Substitutions in a minibinder against a MaoC-like dehydratase domain

The surface covered by the binder consisted of an exposed strand edge, a largely hydrophobic patch beside it, and a lysine-bearing stretch to one side. It belonged to the N-terminal region of a bacterial MaoC-like dehydratase domain-containing protein.

Target sequence: MLSEEDLNDKVGYQLPGGEYLLEPYKNWLTNDAVGAPNESSELAHPMFCYYGALASMGLSLEEFFAVFDASSDDGVMFGEAEIDIRRPLNPGSTYTVAGQVTGAIRKNSRKLGVFDLVDFELVLHDGDELVGVSRNSFIFPRELNNDYE

Starting binder, 81 residues: GRLRVFRIPLSKRPRIVIRRPDIDGDTDDIEIEIEVDGKTYRETLKDADVDVSESDDGVSFTVTSKDDGDSVKVLLKRPKN

In silico complex, binder last:
Amino acid sequence: MLSEEDLNDKVGYQLPGGEYLLEPYKNWLTNDAVGAPNESSELAHPMFCYYGALASMGLSLEEFFAVFDASSDDGVMFGEAEIDIRRPLNPGSTYTVAGQVTGAIRKNSRKLGVFDLVDFELVLHDGDELVGVSRNSFIFPRELNNDYE
Amino acid sequence: GRLRVFRIPLSKRPRIVIRRPDIDGDTDDIEIEIEVDGKTYRETLKDADVDVSESDDGVSFTVTSKDDGDSVKVLLKRPKN
């Protein structure tokens, strides 16, 4: 487990990044979609900004967890996510993904005990144009296991 | 509990937020906000867990309330290689 100082020093860590070719994708609307009209399958999906960015950040989720001395077996929890699509994306285009750790702080709560909150941002560009942002966080439980006698 | 699944077209330039409004406090509520075409869907699931899974089909966020078992799944489907 990282020290608090080593954790805080992760802020600004640059993810390897990558490139992503956007392919067309069919949509399937469900009953609970936000009043969205029944649209034909359409070309650029919200999933691209999130999934394409994650798949192109240059690390698997397990490799990302390992940067913080964790694995999925440690009970890493989803924190928050915000996906913000600034412009319609063009199928057949290649986009670049860059990312960095924007927050890494040790916290304590009654429900979780000691935990680390790690924020990271992935940005998507078409050349010099910013076209999407994914802001994400994970919660790393750090409480000592002392429930046994 | 009920399961709802959301897919949102990018052509409408959506904003999707999954938040823990009381991350430092006593509640594990999860707020889901989806904004499309000036319309907003917002739902709060009480005492909820978020499960993130990755598969050949993509990444999904499944939010499940421990209070009543209701679930919301936001599916981010993997594009084909």

Every structure and binding effect described here, however plausible, was computed rather than measured.

At the start, strand 2 of the binder paired with the target's edge, its P14, I16 and I18 forming backbone hydrogen bonds with target I85, I83 and A81. Binder I18, V50, V52 and F61 gathered around target F78, and acidic binder loops met target K107 and K111. Each step altered the working design, meaning the best binder so far.

Step 1 combined R13Y+K39V. Binder R13 lay in a loop against target R86, R87 and P88, while K39 in strand 4 had no lasting contact. With both substitutions present, the binder's hold was predicted to loosen. No reliable placement on the target emerged, so neither change could be singled out, and both were dropped.

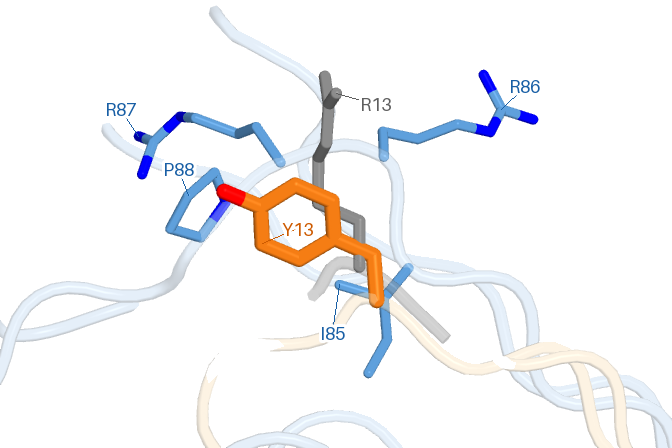
R13Y near target I85, R86, R87 and P88, with the old side chain gray, the new one orange and target residues blue. These views use one predicted model apiece and draw its polar contacts as dashes; the description keeps to bonds found in a majority of the models.

Step 2 made D24L at a loop aspartate that formed a salt bridge with target K107. The D24L form was computed to perform worse than the working design, and its bound position was uncertain. Leucine cannot pair with a lysine's charge, so loss of the bridge was the likely cause.

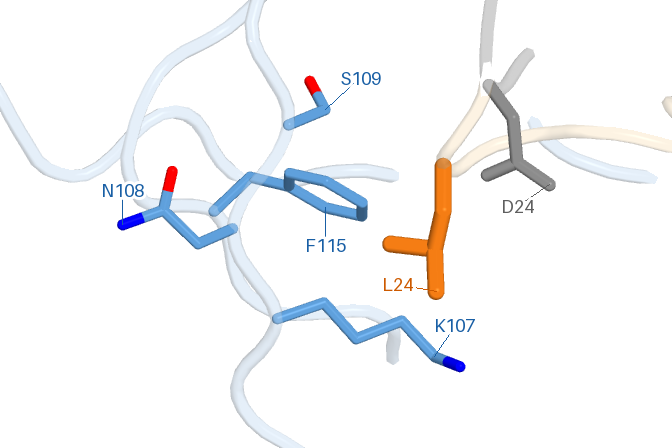
D24L beside target K107, N108, S109 and F115.

Step 3 tried T44I in strand 4, where the threonine made no consistent contact with the target. With it introduced, predicted affinity fell. The complex could not be modelled with confidence, and the contacts offered no explanation.

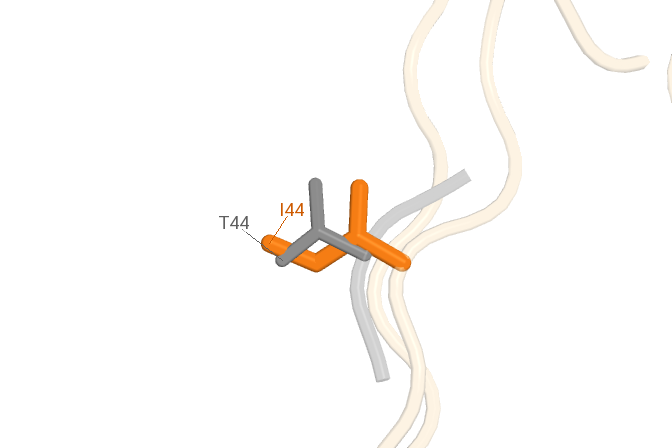
T44I, with no target residue near enough to draw.

Step 4 paired L10P+F61V. Loop residue L10 rested on target A44 and H45, and F61 in strand 6 on target F78. With the pair applied, predicted binding was reduced, and no dependable pose was found. Proline may have constrained the loop, or the smaller valine may have left a gap beside target F78.

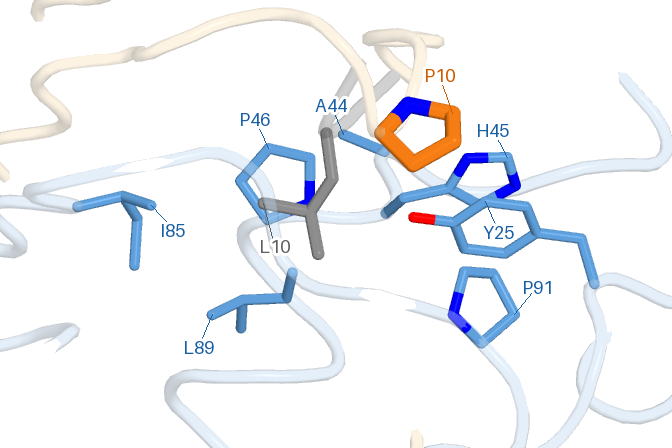
L10P among target residues including A44, H45 and P46.

Step 5 was V50E+R78M. V50 in strand 5 sat against target F78, and loop residue R78 both leaned on target Y51 and hydrogen-bonded to it. Relative to the working design, the pair lowered computed affinity and left the binding mode unresolved. A charge beside a phenyl ring and a lost hydrogen bond were both plausible costs.

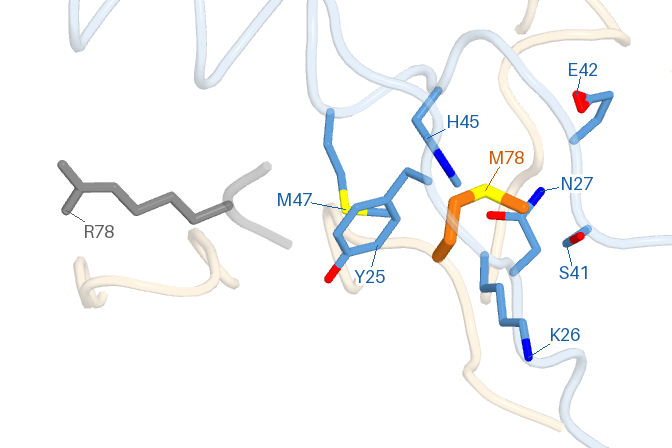
R78M laid onto the earlier design's pose, near target Y25, K26, E42, H45 and M47.

Step 6 introduced L75F+L76F in strand 7. L75 had no regular target partner, and L76 only grazed target P46 and I83. The result was a decline in predicted binding, without a trustworthy pose. Two adjacent rings may have crowded the binder's fold or the interface.

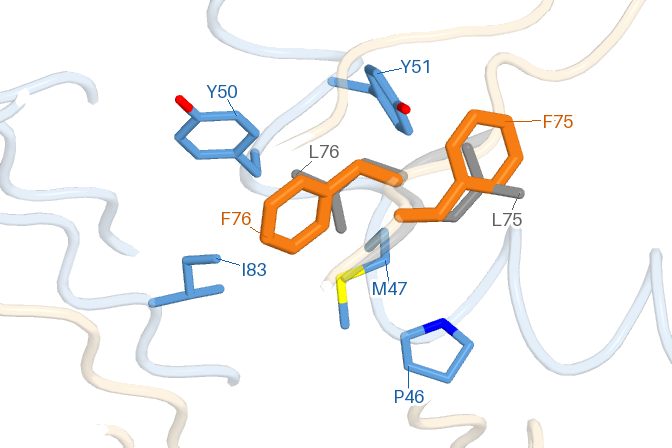
L75F+L76F near target P46, M47, Y50, Y51 and I83.

Step 7 changed two loop residues with S11Y+P79W. S11 brushed target E42, and P79 brushed target Y25. With both present, the binder's hold was expected to stay about the same. In a shifted pose, Y11 found no stable partner and W79 only skimmed target L43 and P88. Binder V59 and F61 gained contacts with target M47 and I83, while binder L10 lost target H45. The new rings apparently buried too little to help, and the starting binder remained the working design.

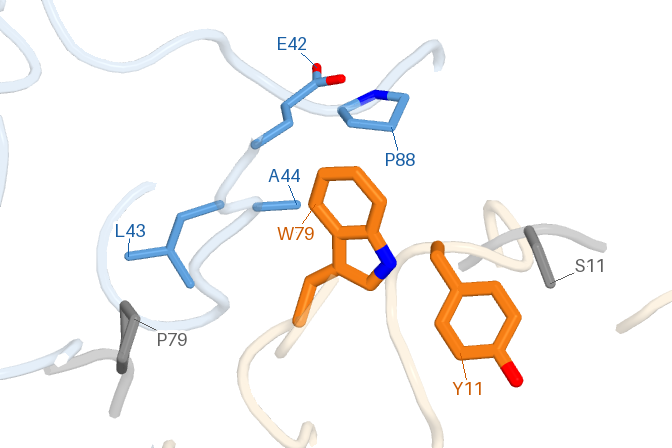
S11Y+P79W near target E42, L43, A44 and P88, with the old binder laid onto the new pose.

Step 8 combined I16V+E54K. I16 in strand 2 was paired through its backbone with target I83, and E54 in strand 5 just reached target L61. This form was predicted to outperform the working design and replaced it. V16 kept the backbone bond, and K54 lay against target Y51. As the pose moved, binder D26 gained a salt bridge with target R110, binder V52 and R20 settled against target Y50 and E80, and binder L10 left target H45. The benefit may have come from this reseating, but neither substitution was tested alone.

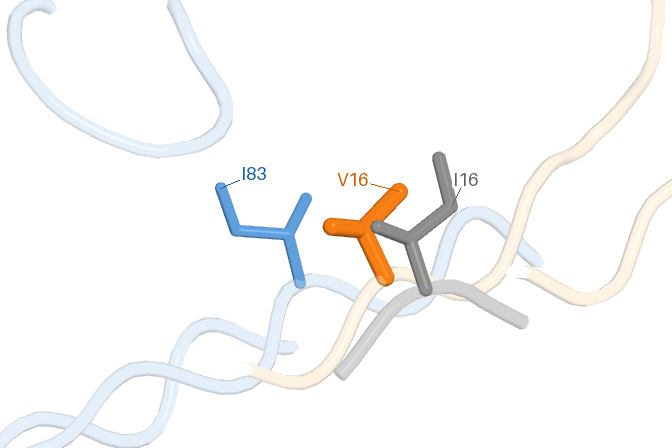
I16V beside target I83, with the old binder laid onto the new pose.

Step 9 tried K54I+R78Q. K54 rested on target Y51, and R78 now lay against target Y25 and P46. Modelled affinity fell once the pair was introduced. I54 contacted target Y50 and Y51, but Q78 scarcely reached target A44 and P46. The binder moved, and target Y51 lost both a hydrogen bond from the binder's V52 backbone and its contact with binder V59. Those losses probably outweighed the isoleucine's packing.

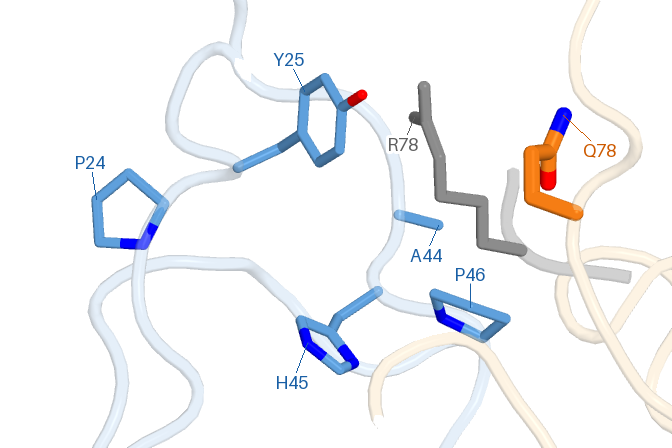
R78Q near target P24, Y25, A44, H45 and P46.

Step 10 was S53W+D56A. S53 in strand 5 lightly touched target Y51, and loop residue D56 had no persistent contact. With these applied, computed binding was reduced. W53 still only grazed target Y51, A56 grazed target W28, and binder D47 lost its salt bridge with target K111. The added hydrophobic surface seemed to find little to cover.

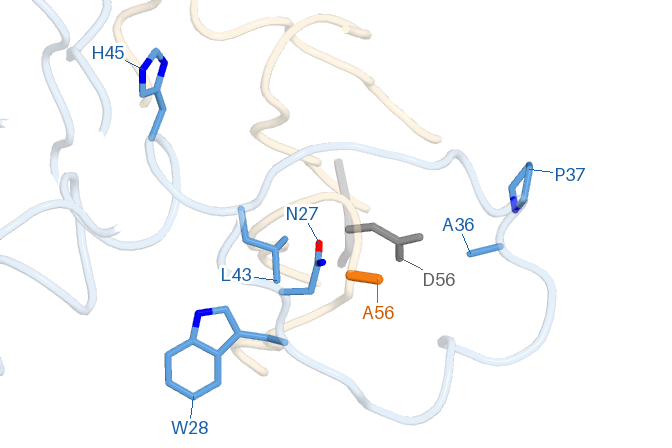
D56A near target N27, W28, A36, P37, L43 and H45.

Step 11 made L76M+N81S. L76 by now sat against target I83, while the terminal N81 had no steady partner. Taking the working design as baseline, the pair lowered predicted affinity. M76 kept the same contact and S81 gained none, but the pose shifted. Binder R15 left target D84, and binder R20 lost its packing and backbone hydrogen bond with target E80, which suggested a weaker grip along the strand edge.

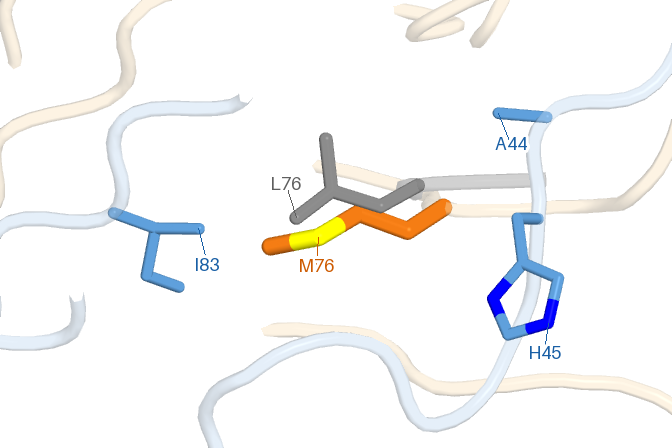
L76M near target A44, H45 and I83, with the old binder laid onto the new pose.

Step 12 paired D56M+G58L. D56 made no lasting contact, and G58 in strand 6 was marginally in touch with target M47. What followed was a decline in modelled binding. M56 lay on target K26 and W28, and L58 skimmed target N31, A36 and M47. However, binder R13 lost target P88, and binder V52 lost its backbone hydrogen bond to target Y51. The peripheral gains apparently did not cover these losses, and the working design stayed that of step 8.

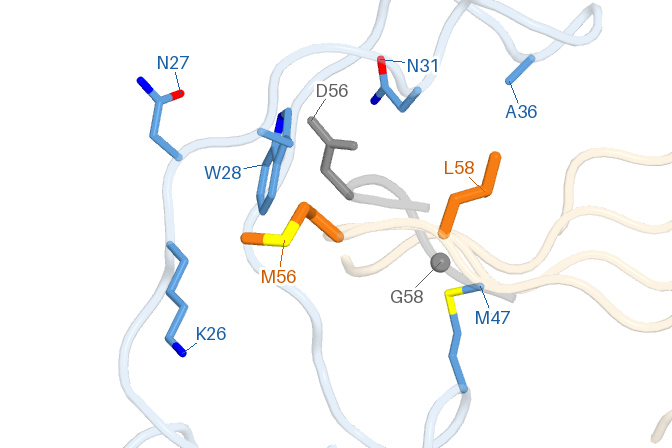
D56M+G58L near target K26, W28, N31, A36 and M47, with the old binder laid onto the new pose.

Step 13 made P14F at the start of strand 2, where the proline touched target I85 and shared a backbone hydrogen bond with it. With P14F present, the binder's hold was predicted to tighten, and the substitution was carried forward. F14 kept the bond and packed against target C49, I83 and I85. The ring probably covered this hydrophobic patch more fully than proline had. That seemed enough to offset contacts lost by binder R13, D47 and L76 with target P88, K111 and I83, respectively.

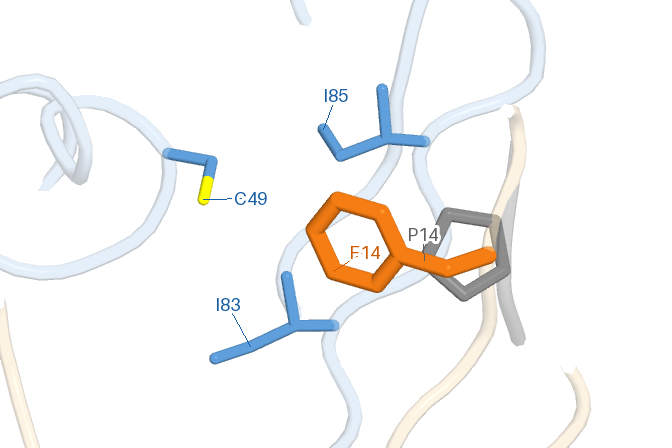
P14F beside target C49, I83 and I85.

Step 14 tried R19N in strand 2, where the arginine lay against target E80. The R19N form was computed to perform on a par with the working design and was not kept. N19 made the same contact, suggesting that this position did not need a positive charge despite its acidic neighbor.

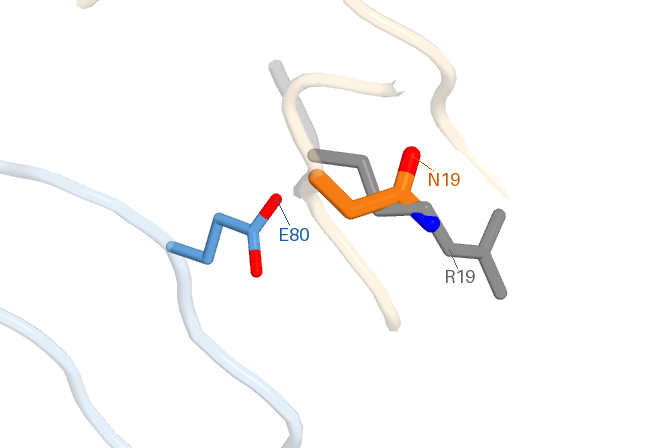
R19N beside target E80.

Step 15 combined T44I+K54E. T44 still had no regular contact, and K54 leaned on target Y51. With the two introduced, predicted affinity dropped. I44 found no partner, and E54 met target L43 in an altered pose, in which binder R20 and V59 no longer packed against target G79 and Y51. T44I had been unfavorable alone in step 3, making it a reasonable suspect.

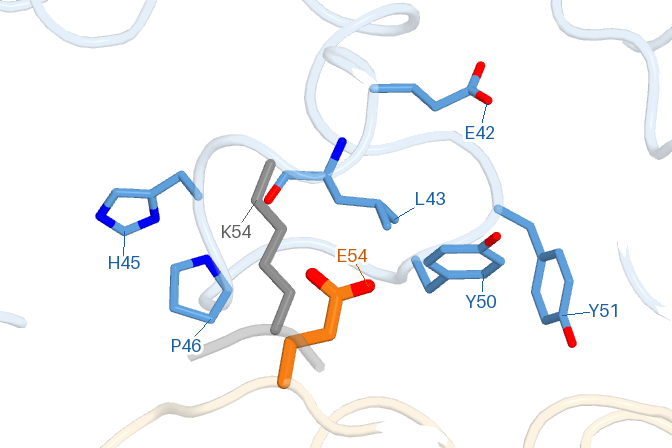
K54E near target E42, L43, H45, P46, Y50 and Y51.

Step 16 combined E43V+K54E. E43 in strand 4 had no consistent target contact, and K54 again started on target Y51. With the pair applied, predicted binding was enhanced, and this became the working design. V43 had no steady contact either, but the pose changed, and E54 lay against target C49 and hydrogen-bonded to the backbone of target Y50. Binder V52, L76 and P79 gained target M47, I83 and L22, while binder I23 and V59 lost target F115 and Y51. Since K54E had fared differently in step 15, its partner substitution evidently mattered. Valine suits strands and may have helped through the binder's fold, though it was never tried alone.

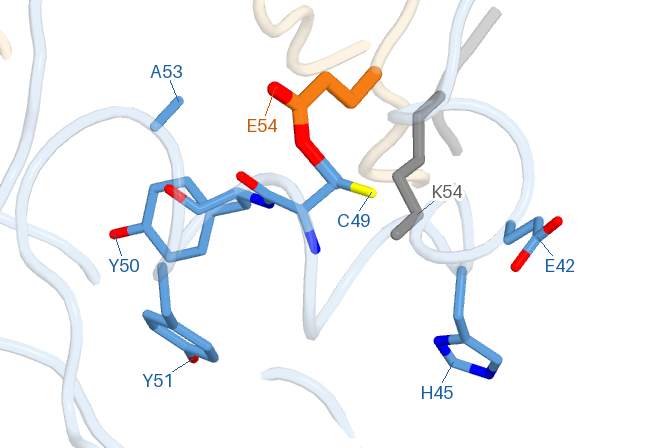
K54E near target E42, H45, C49, Y50, Y51 and A53.

Step 17 was E54V+D56Q. E54 engaged target C49 and the Y50 backbone, and D56 brushed target K26. Introducing the pair gave a decline in expected binding. V54 held no stable contact, and Q56 only grazed target Y25 and W28. The binder shifted, and its V52, V59 and P79 lost target M47, Y50 and L22. Valine's inability to form a side-chain hydrogen bond plausibly contributed.

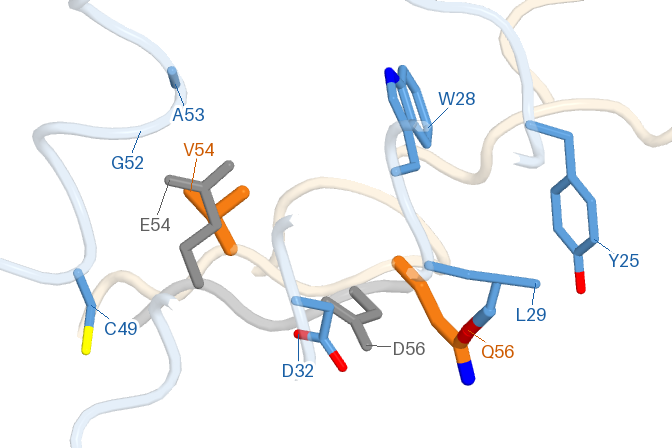
E54V+D56Q near target residues including Y25, W28, C49 and A53.

The best design overall was that of step 16, which was predicted to bind far better than the start and had a confidently modelled interface. It differed by P14F+I16V+E43V, position 54 having returned to glutamate.

Final binder: GRLRVFRIPLSKRFRVVIRRPDIDGDTDDIEIEIEVDGKTYRVTLKDADVDVSESDDGVSFTVTSKDDGDSVKVLLKRPKN

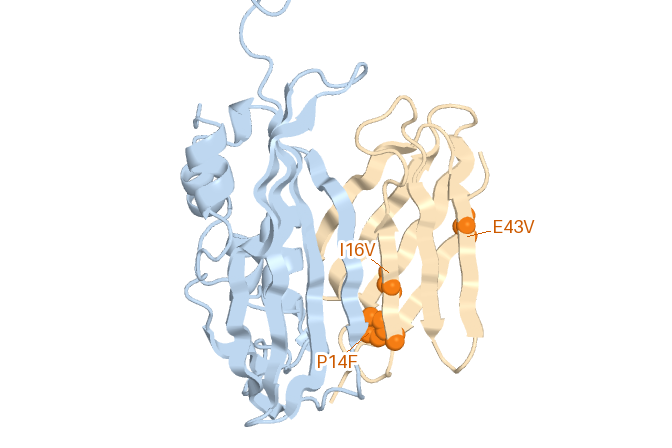
The whole final complex, with the target pale blue, the binder pale orange and the side chains that differ from the start as orange spheres.

For this target, the predictions favored a binder strand paired along target A81 to I85 through the backbones of binder positions 14, 16 and 18, with binder R20 hydrogen-bonding at target F78 to E80. The clearest side-chain preference was phenylalanine over proline at binder position 14, against target I83 and I85. Valine sufficed at 16, and either arginine or asparagine at 19. Beside the strand, the favored design kept hydrophobic I18, V50, V52 and F61 around target F78, with binder V52, V59 and F61 also covering target Y50. Its acidic D24, D26 and D28 paired with target K107, R110 and K111, although only D24 was probed directly. Binder position 54 accepted lysine or glutamate depending on context, whereas both variants with a branched hydrophobic residue there did worse, each alongside another substitution.

The predictions argued against D24L and T44I, and against paired changes that put a charge at binder position 50 or a smaller side chain at 61. Extra hydrophobic bulk at the rim brought no predicted gain when it merely grazed the target or came at the expense of existing hydrogen bonds and salt bridges.